# Nanobody substitutions against a bacterial rRNA maturation factor

The target, a bacterial rRNA maturation factor: MIKVLVTKQSNYPVKVPAIKKKLADFFTQKGIVSDAEVTVAIVGEKKMKEIGAKYLKDGKLHNVLSFVAEDVKGKFVYPPDDKIRLGEIIVCYPVAVKESIEEGVLIDERVYELIEHGALHLLGFHHEDQV

The starting nanobody, numbered sequentially: EVQLVESGGGLVKPGGSLRLSCAASGFTFSSYVMAWFRQAPGKEREFVSAILPDGEAIYADSVKGRFTISRDNAKNSLYLQMNSLRAEDTAVYYCAAFPLYRRDSLSPPPDVWGQGTLVTVSS

Structure prediction before any mutation:
Amino acid sequence: MIKVLVTKQSNYPVKVPAIKKKLADFFTQKGIVSDAEVTVAIVGEKKMKEIGAKYLKDGKLHNVLSFVAEDVKGKFVYPPDDKIRLGEIIVCYPVAVKESIEEGVLIDERVYELIEHGALHLLGFHHEDQV
Amino acid sequence: EVQLVESGGGLVKPGGSLRLSCAASGFTFSSYVMAWFRQAPGKEREFVSAILPDGEAIYADSVKGRFTISRDNAKNSLYLQMNSLRAEDTAVYYCAAFPLYRRDSLSPPPDVWGQGTLVTVSS
């Protein structure tokens, strides 16, 4: 079973149940059949710039970022019966809105497109199906 | 039924200020993101600013710090305060409305656009 945790900074209007279902179905379709967990964080511009400065050292505003679970080191204690932790997907809602308006797509659709892009990045990092 | 009418355009000197208004009817801010676009002669229409239902504002880099978007829910009105105007701000400014998500209907909700208001910044 794939557990999707969604957190929102501020009162961003997204359909959380739809995001959870679509993303869980996406990972299942990509072959994740074990018990797994992924976190989606929907943030504003200020928070995304902070993340970009801290972890990418570029200070730029990103539409989506993703981090595998092992990038979260330190004093964090995981439960003994660990699920597969795919990582964290971080979407900047204001940037998603701007892009959707510029590209002529629905805001809800663009938000999910960015989430799925981050999910693909996590799968490339976790699966490493290189030749 | 859904209608957007811009006003407040005019001629202004560089460094001056102007306030645009947009009267909206047929929808509410809780259902739409409101935005300003502009189109200079011979150029593509470009994003200027948007305001989310909760009041959070989004700005193009070229106007950030000079323009302030706002809304008045009681009057179904959108505003753009433009300060420190420059020659490159000369354009027709459009009010636009964008839905947040697809409805269950088989028809996508249409984008709504006004007819525009001309802003001229001349030296």

All structures and binding effects here are model predictions, and experiments might show something different.

1. What's the likely effect of tyrosine in place of Arg102 in CDR3? Likely a large loss in binding against the starting design, which remains the reference, or best so far. Arg102 forms a salt bridge with target Glu109 and rests against target Leu106. The variant cannot be placed reliably, and losing the charge pair may be part of the reason.

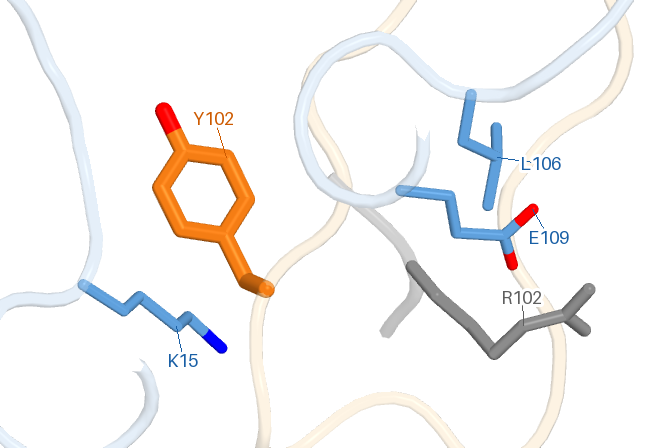
Tyrosine (orange) in place of Arg102 (gray), overlaid on the earlier pose, with target Lys15, Leu106 and Glu109 (blue). Throughout, dashed lines are the polar contacts of just the one model drawn; the text goes by what most predictions agree on, which may be fewer bonds.

2. Is tyrosine in place of Val33 in CDR1 a gain-of-affinity substitution? No, it sharply reduces predicted affinity. Val33 sits against target Val97 and Ile107, while the variant has no dependable binding position. This hydrophobic patch probably lacks room for a ring.

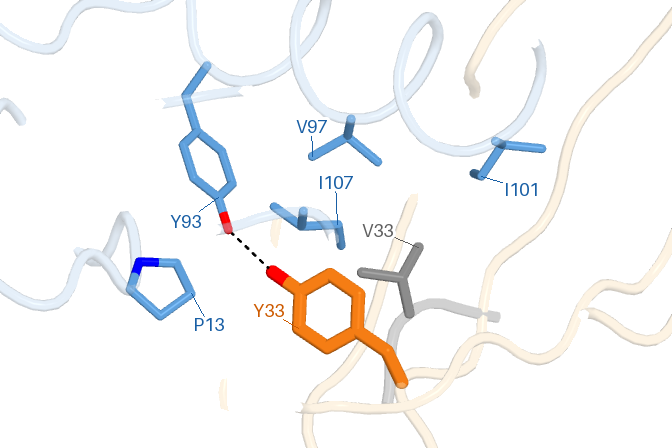
Tyrosine in place of Val33, with target Val97, Ile101 and Ile107.

3. Which direction does binding move with tryptophan in place of Glu56 in CDR2 and phenylalanine in place of Leu100 in CDR3? Steeply downward, the model predicts. Glu56 hydrogen-bonds to target Tyr12, while Leu100 touches target Pro13 and pairs its backbone with that of target Asp108. The variant's placement is uncertain, and either the lost polar group or the added bulk could be responsible.

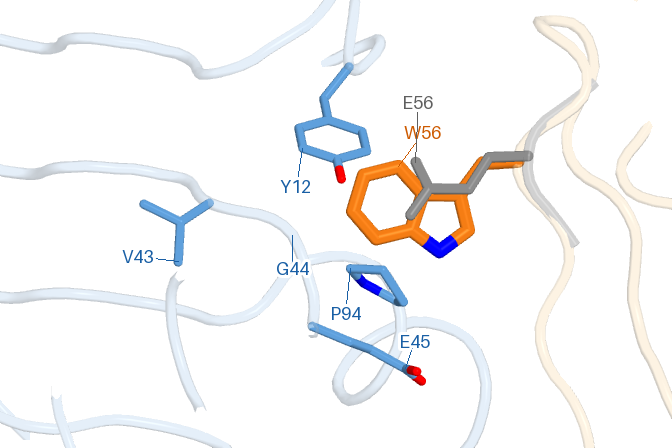
Tryptophan in place of Glu56, overlaid on the earlier pose, with target Tyr12, Glu45 and Pro94.

4. How should the variant with asparagine in place of Asp54 in CDR2 be ranked? Above the reference in predicted binding, so it becomes the new reference. Aspartate grazes target Ser10, and asparagine grazes target Tyr12. Elsewhere, framework Phe47 gains contact with target Ile101. Removing a charge at the rim may help, though such light contacts do not explain the gain.

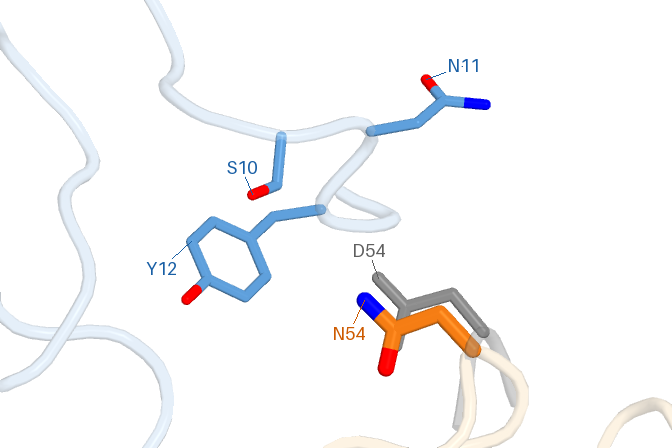
Asparagine in place of Asp54, with target Ser10, Asn11 and Tyr12.

5. What's the likely effect of alanine in place of Pro99 and threonine in place of Asp104, both in CDR3? Likely a loss in binding. Pro99 brushes target Leu106 and Ile107, and alanine brushes only the latter. Neither residue at 104 holds a lasting contact. The contacts explain little, although proline may help shape the loop.

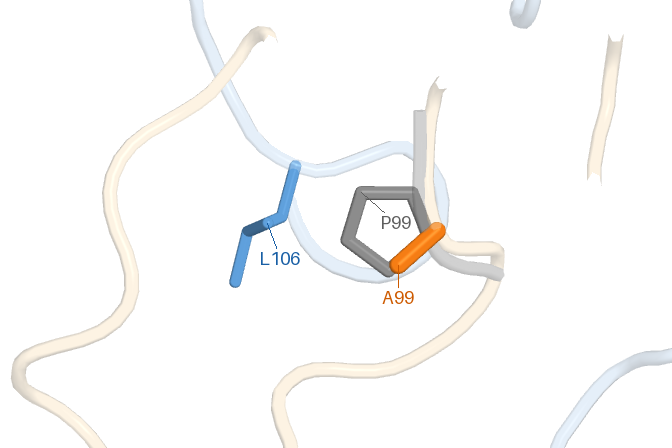
Alanine in place of Pro99, with target Leu106.

6. Do aspartate in place of Leu52 and leucine in place of Ile58, both in CDR2, raise affinity? No, predicted affinity falls greatly. Leu52 lies against target Tyr12 and Tyr93, and Ile58 against target Pro94, Val97 and Lys98. No convincing complex emerges for the variant. Burying a charge beside aromatic rings is probably costly, but the altered branching at 58 may also matter.

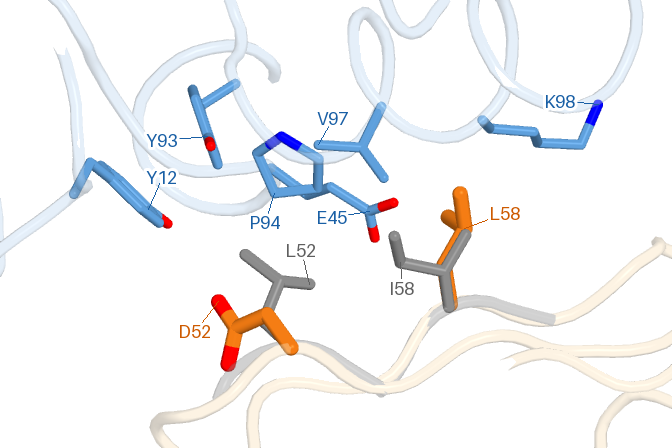
Aspartate in place of Leu52 and leucine in place of Ile58, overlaid on the earlier pose, with target Tyr12, Tyr93, Pro94, Val97 and Lys98.

7. Which direction does binding move with leucine in place of Phe98 and aspartate in place of Leu100, both in CDR3? Downward, by prediction. Binder position 98 switches from target Ile101 to Ile107, and position 100 trades packing on target Pro13 for a faint touch of Lys15. The nanobody shifts: its Phe47 loses target Lys98 and Glu102, and its Tyr101 loses target Lys15. Either substitution could loosen the hydrophobic packing.

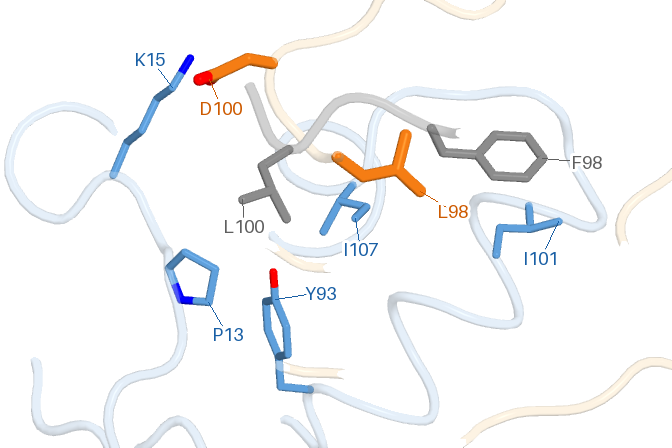
Leucine in place of Phe98 and aspartate in place of Leu100, with target Pro13, Lys15, Ile101 and Ile107.

8. How should the variant with phenylalanine in place of Tyr101 in CDR3 be ranked? Above the reference in computed binding, and the substitution is carried forward. The ring keeps its contacts with target Pro13, Val14 and Lys15 and adds Asp108. The hydroxyl seems dispensable, and the ring may settle better without it.

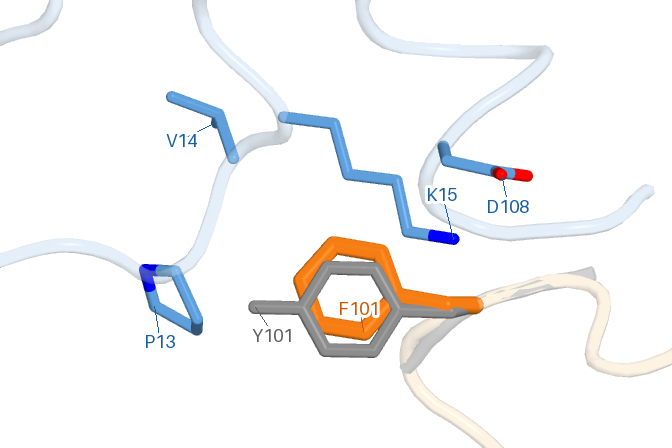
Phenylalanine in place of Tyr101, with target Pro13, Val14, Lys15 and Asp108.

9. What's the likely effect of tyrosine in place of Leu100? Likely a loss in binding. Tyrosine keeps leucine's contact with target Pro13, reaches target Tyr93 and Ile107, and makes a backbone hydrogen bond with target Asp108. These added contacts do not account for a loss, but fitting the large ring may strain the loop.

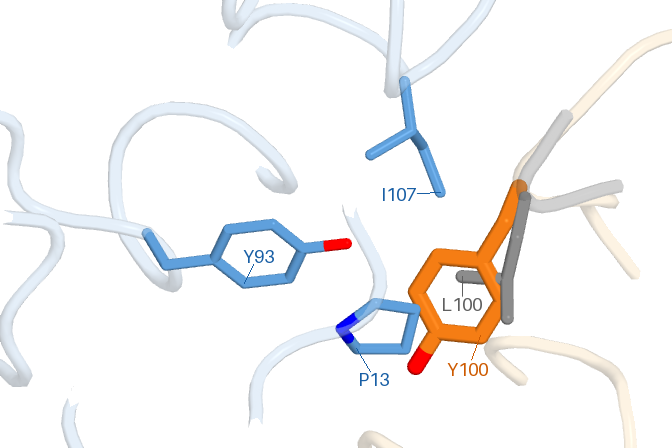
Tyrosine in place of Leu100, with target Pro13, Tyr93 and Ile107.

10. Do tyrosine in place of Asn54 and arginine in place of Ile58 improve affinity? No, modelled affinity drops a long way. Asn54 only skims target Ser10 and Tyr12, whereas Ile58 covers target Pro94, Val97 and Lys98. The variant has no trustworthy placement. Arginine may suit this nonpolar patch and its lysine poorly, but its effect cannot be separated from tyrosine's.

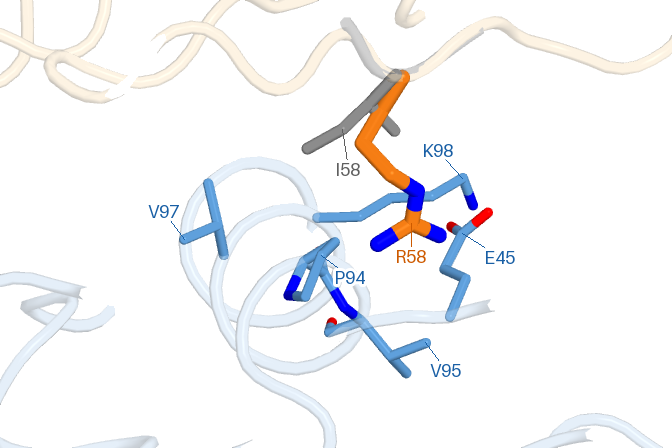
Arginine in place of Ile58, overlaid on the earlier pose, with target Pro94, Val97 and Lys98.

11. Which direction does binding move with valine in place of Leu100 and asparagine in place of Pro108, both in CDR3? Upward in the prediction, and both join the reference. Valine retains target Pro13, adds target Ile107 and makes the backbone hydrogen bond with target Asp108. Binder Asn108 gives up proline's contact with target Leu106, which binder Arg102 also loses. A compact, branched side chain may fit position 100 well, though neither substitution is tested alone.

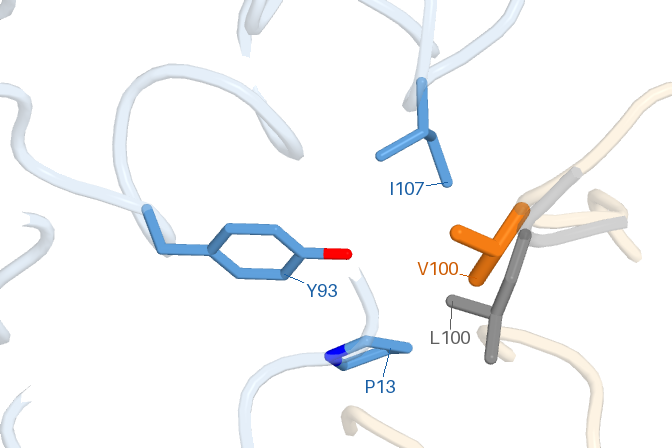
Valine in place of Leu100, with target Pro13, Tyr93 and Ile107.

12. How should the variant with phenylalanine in place of Leu52 be ranked? Far below the reference in expected binding. Leucine nestles among target Tyr12, Tyr93 and Val97, and with phenylalanine the model finds no reliable fit. Together with trial 6, this suggests that the site needs both nonpolar character and moderate size.

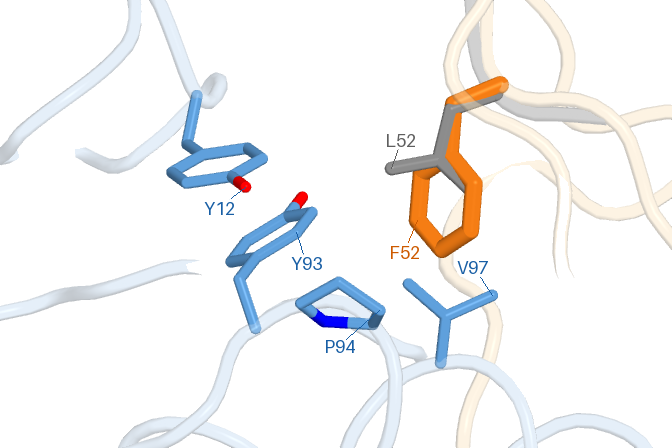
Phenylalanine in place of Leu52, overlaid on the earlier pose, with target Tyr12, Tyr93 and Val97.

13. What's the likely effect of tryptophan in place of Ile58? Likely a large loss in binding. Tryptophan still meets target Pro94 and Val97 but no longer Lys98. Although binder Pro99 gains packing on target Leu106, framework Phe47 loses target Lys98, Ile101 and Glu102. The bulky ring may prop the framework away from this helix.

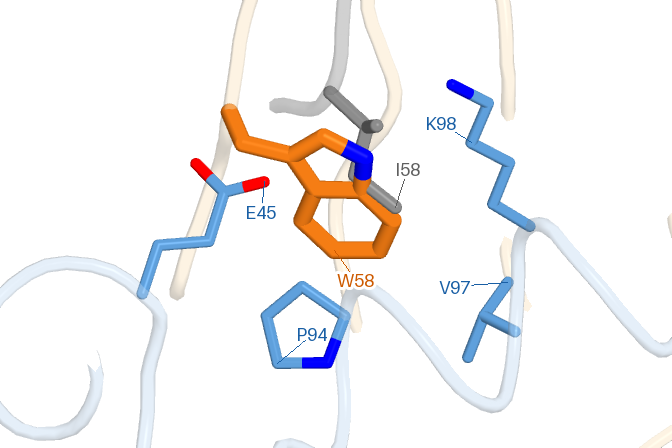
Tryptophan in place of Ile58, with target Pro94, Val97 and Lys98.

14. Is tyrosine in place of Arg102 a gain-of-affinity substitution in the current reference? No, it reduces predicted affinity, though less severely than in trial 1. Tyrosine leans on target Leu106 and makes a backbone hydrogen bond to target Asp108, but the salt bridge to target Glu109 disappears. Binder Val100 also loses target Ile107, and binder Phe101 loses target Asp108. Both trials suggest that the positive charge is valuable here.

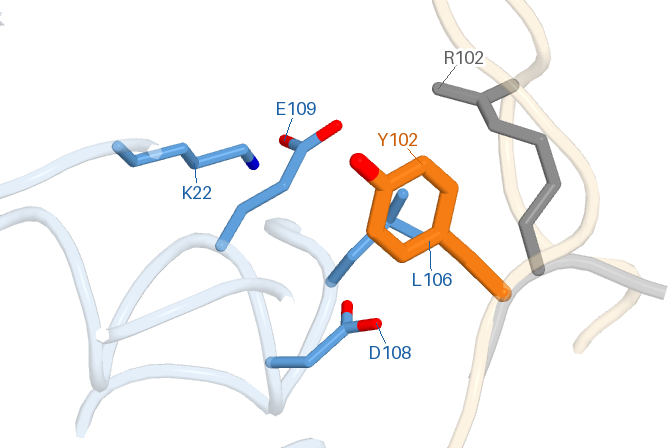
Tyrosine in place of Arg102, with target Leu106, Asp108 and Glu109.

15. Which direction does binding move with proline in place of Ser105 in CDR3? Nowhere much; predicted binding stays about flat, and the reference keeps serine. Neither residue makes a persistent contact with the target, which probably explains the indifference.

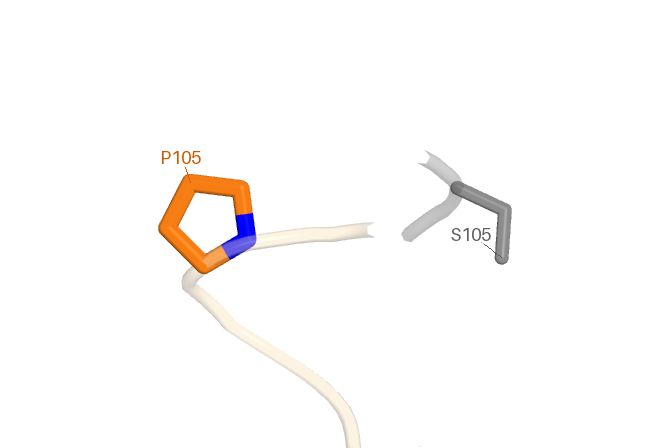
Proline in place of Ser105, with the old binder overlaid on the new pose and no target residue near enough to draw.

16. How should the variant with aspartate in place of Val100 be ranked? Far below the reference in predicted binding. Valine lies against target Pro13 and Ile107, its backbone bonded to target Asp108, whereas the variant cannot be positioned with confidence. Aspartate is now the only change, which supports the inference that a negative charge suits this largely nonpolar site poorly.

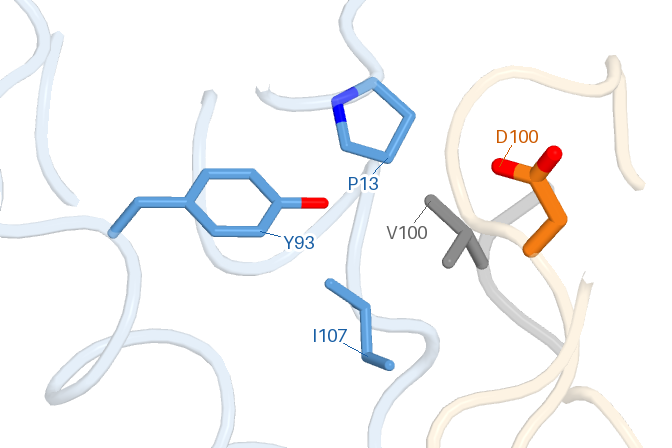
Aspartate in place of Val100, overlaid on the earlier pose, with target Pro13, Tyr93 and Ile107.

17. What's the likely effect of valine in place of Ala35 in CDR1 and methionine in place of Pro99 in CDR3? Likely a large loss in binding. Ala35 lightly touches target Ile101, as Pro99 does target Leu106 and Ile107, and the variant's binding mode is unresolved. Crowding or a reshaped loop could be responsible, but these slight contacts cannot settle the matter.

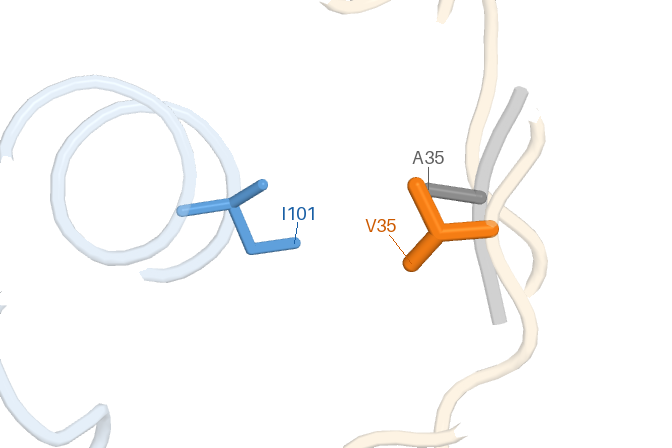
Valine in place of Ala35, with target Ile101.

The best design overall comes from trial 11 and is predicted to bind far better than the start. It carries asparagine in place of Asp54, valine in place of Leu100, phenylalanine in place of Tyr101 and asparagine in place of Pro108.

Its sequence: EVQLVESGGGLVKPGGSLRLSCAASGFTFSSYVMAWFRQAPGKEREFVSAILPNGEAIYADSVKGRFTISRDNAKNSLYLQMNSLRAEDTAVYYCAAFPVFRRDSLSNPPDVWGQGTLVTVSS

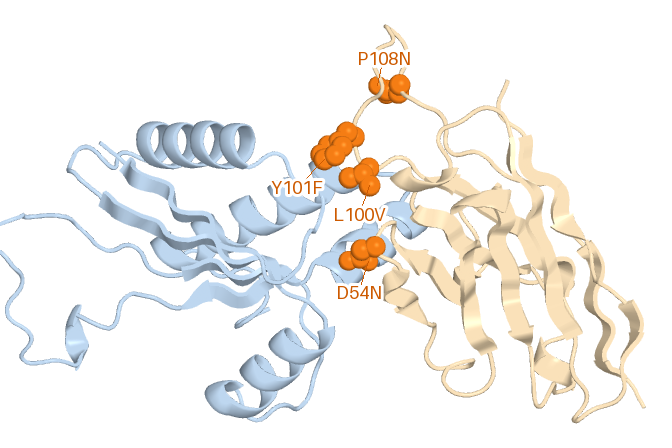
The final complex, with the target pale blue, the binder pale orange and the side chains that differ from the start as orange spheres.

For this target, the predictions favor a closely fitted hydrophobic surface. Modest aliphatic side chains at binder Val33, Leu52 and Ile58 surround target Val97, while the binder's aromatic Phe37, Phe47 and Phe98 gather around target Ile101. In CDR3, they favor a compact nonpolar residue at 100, with its backbone bonded to target Asp108, and phenylalanine at 101 against the target loop from Pro13 to Lys15.

Among polar residues, the favored design keeps binder Arg102 paired with target Glu109, binder Glu56 hydrogen-bonded to target Tyr12, and a neutral asparagine at 54. The predictions argue against large rings at binder positions 33, 52, 58 and 100, aspartate at 100, and trading away the charge at 102. Charges at 52 or 58 and replacements for Pro99 also look unfavorable, though that evidence comes only from paired substitutions.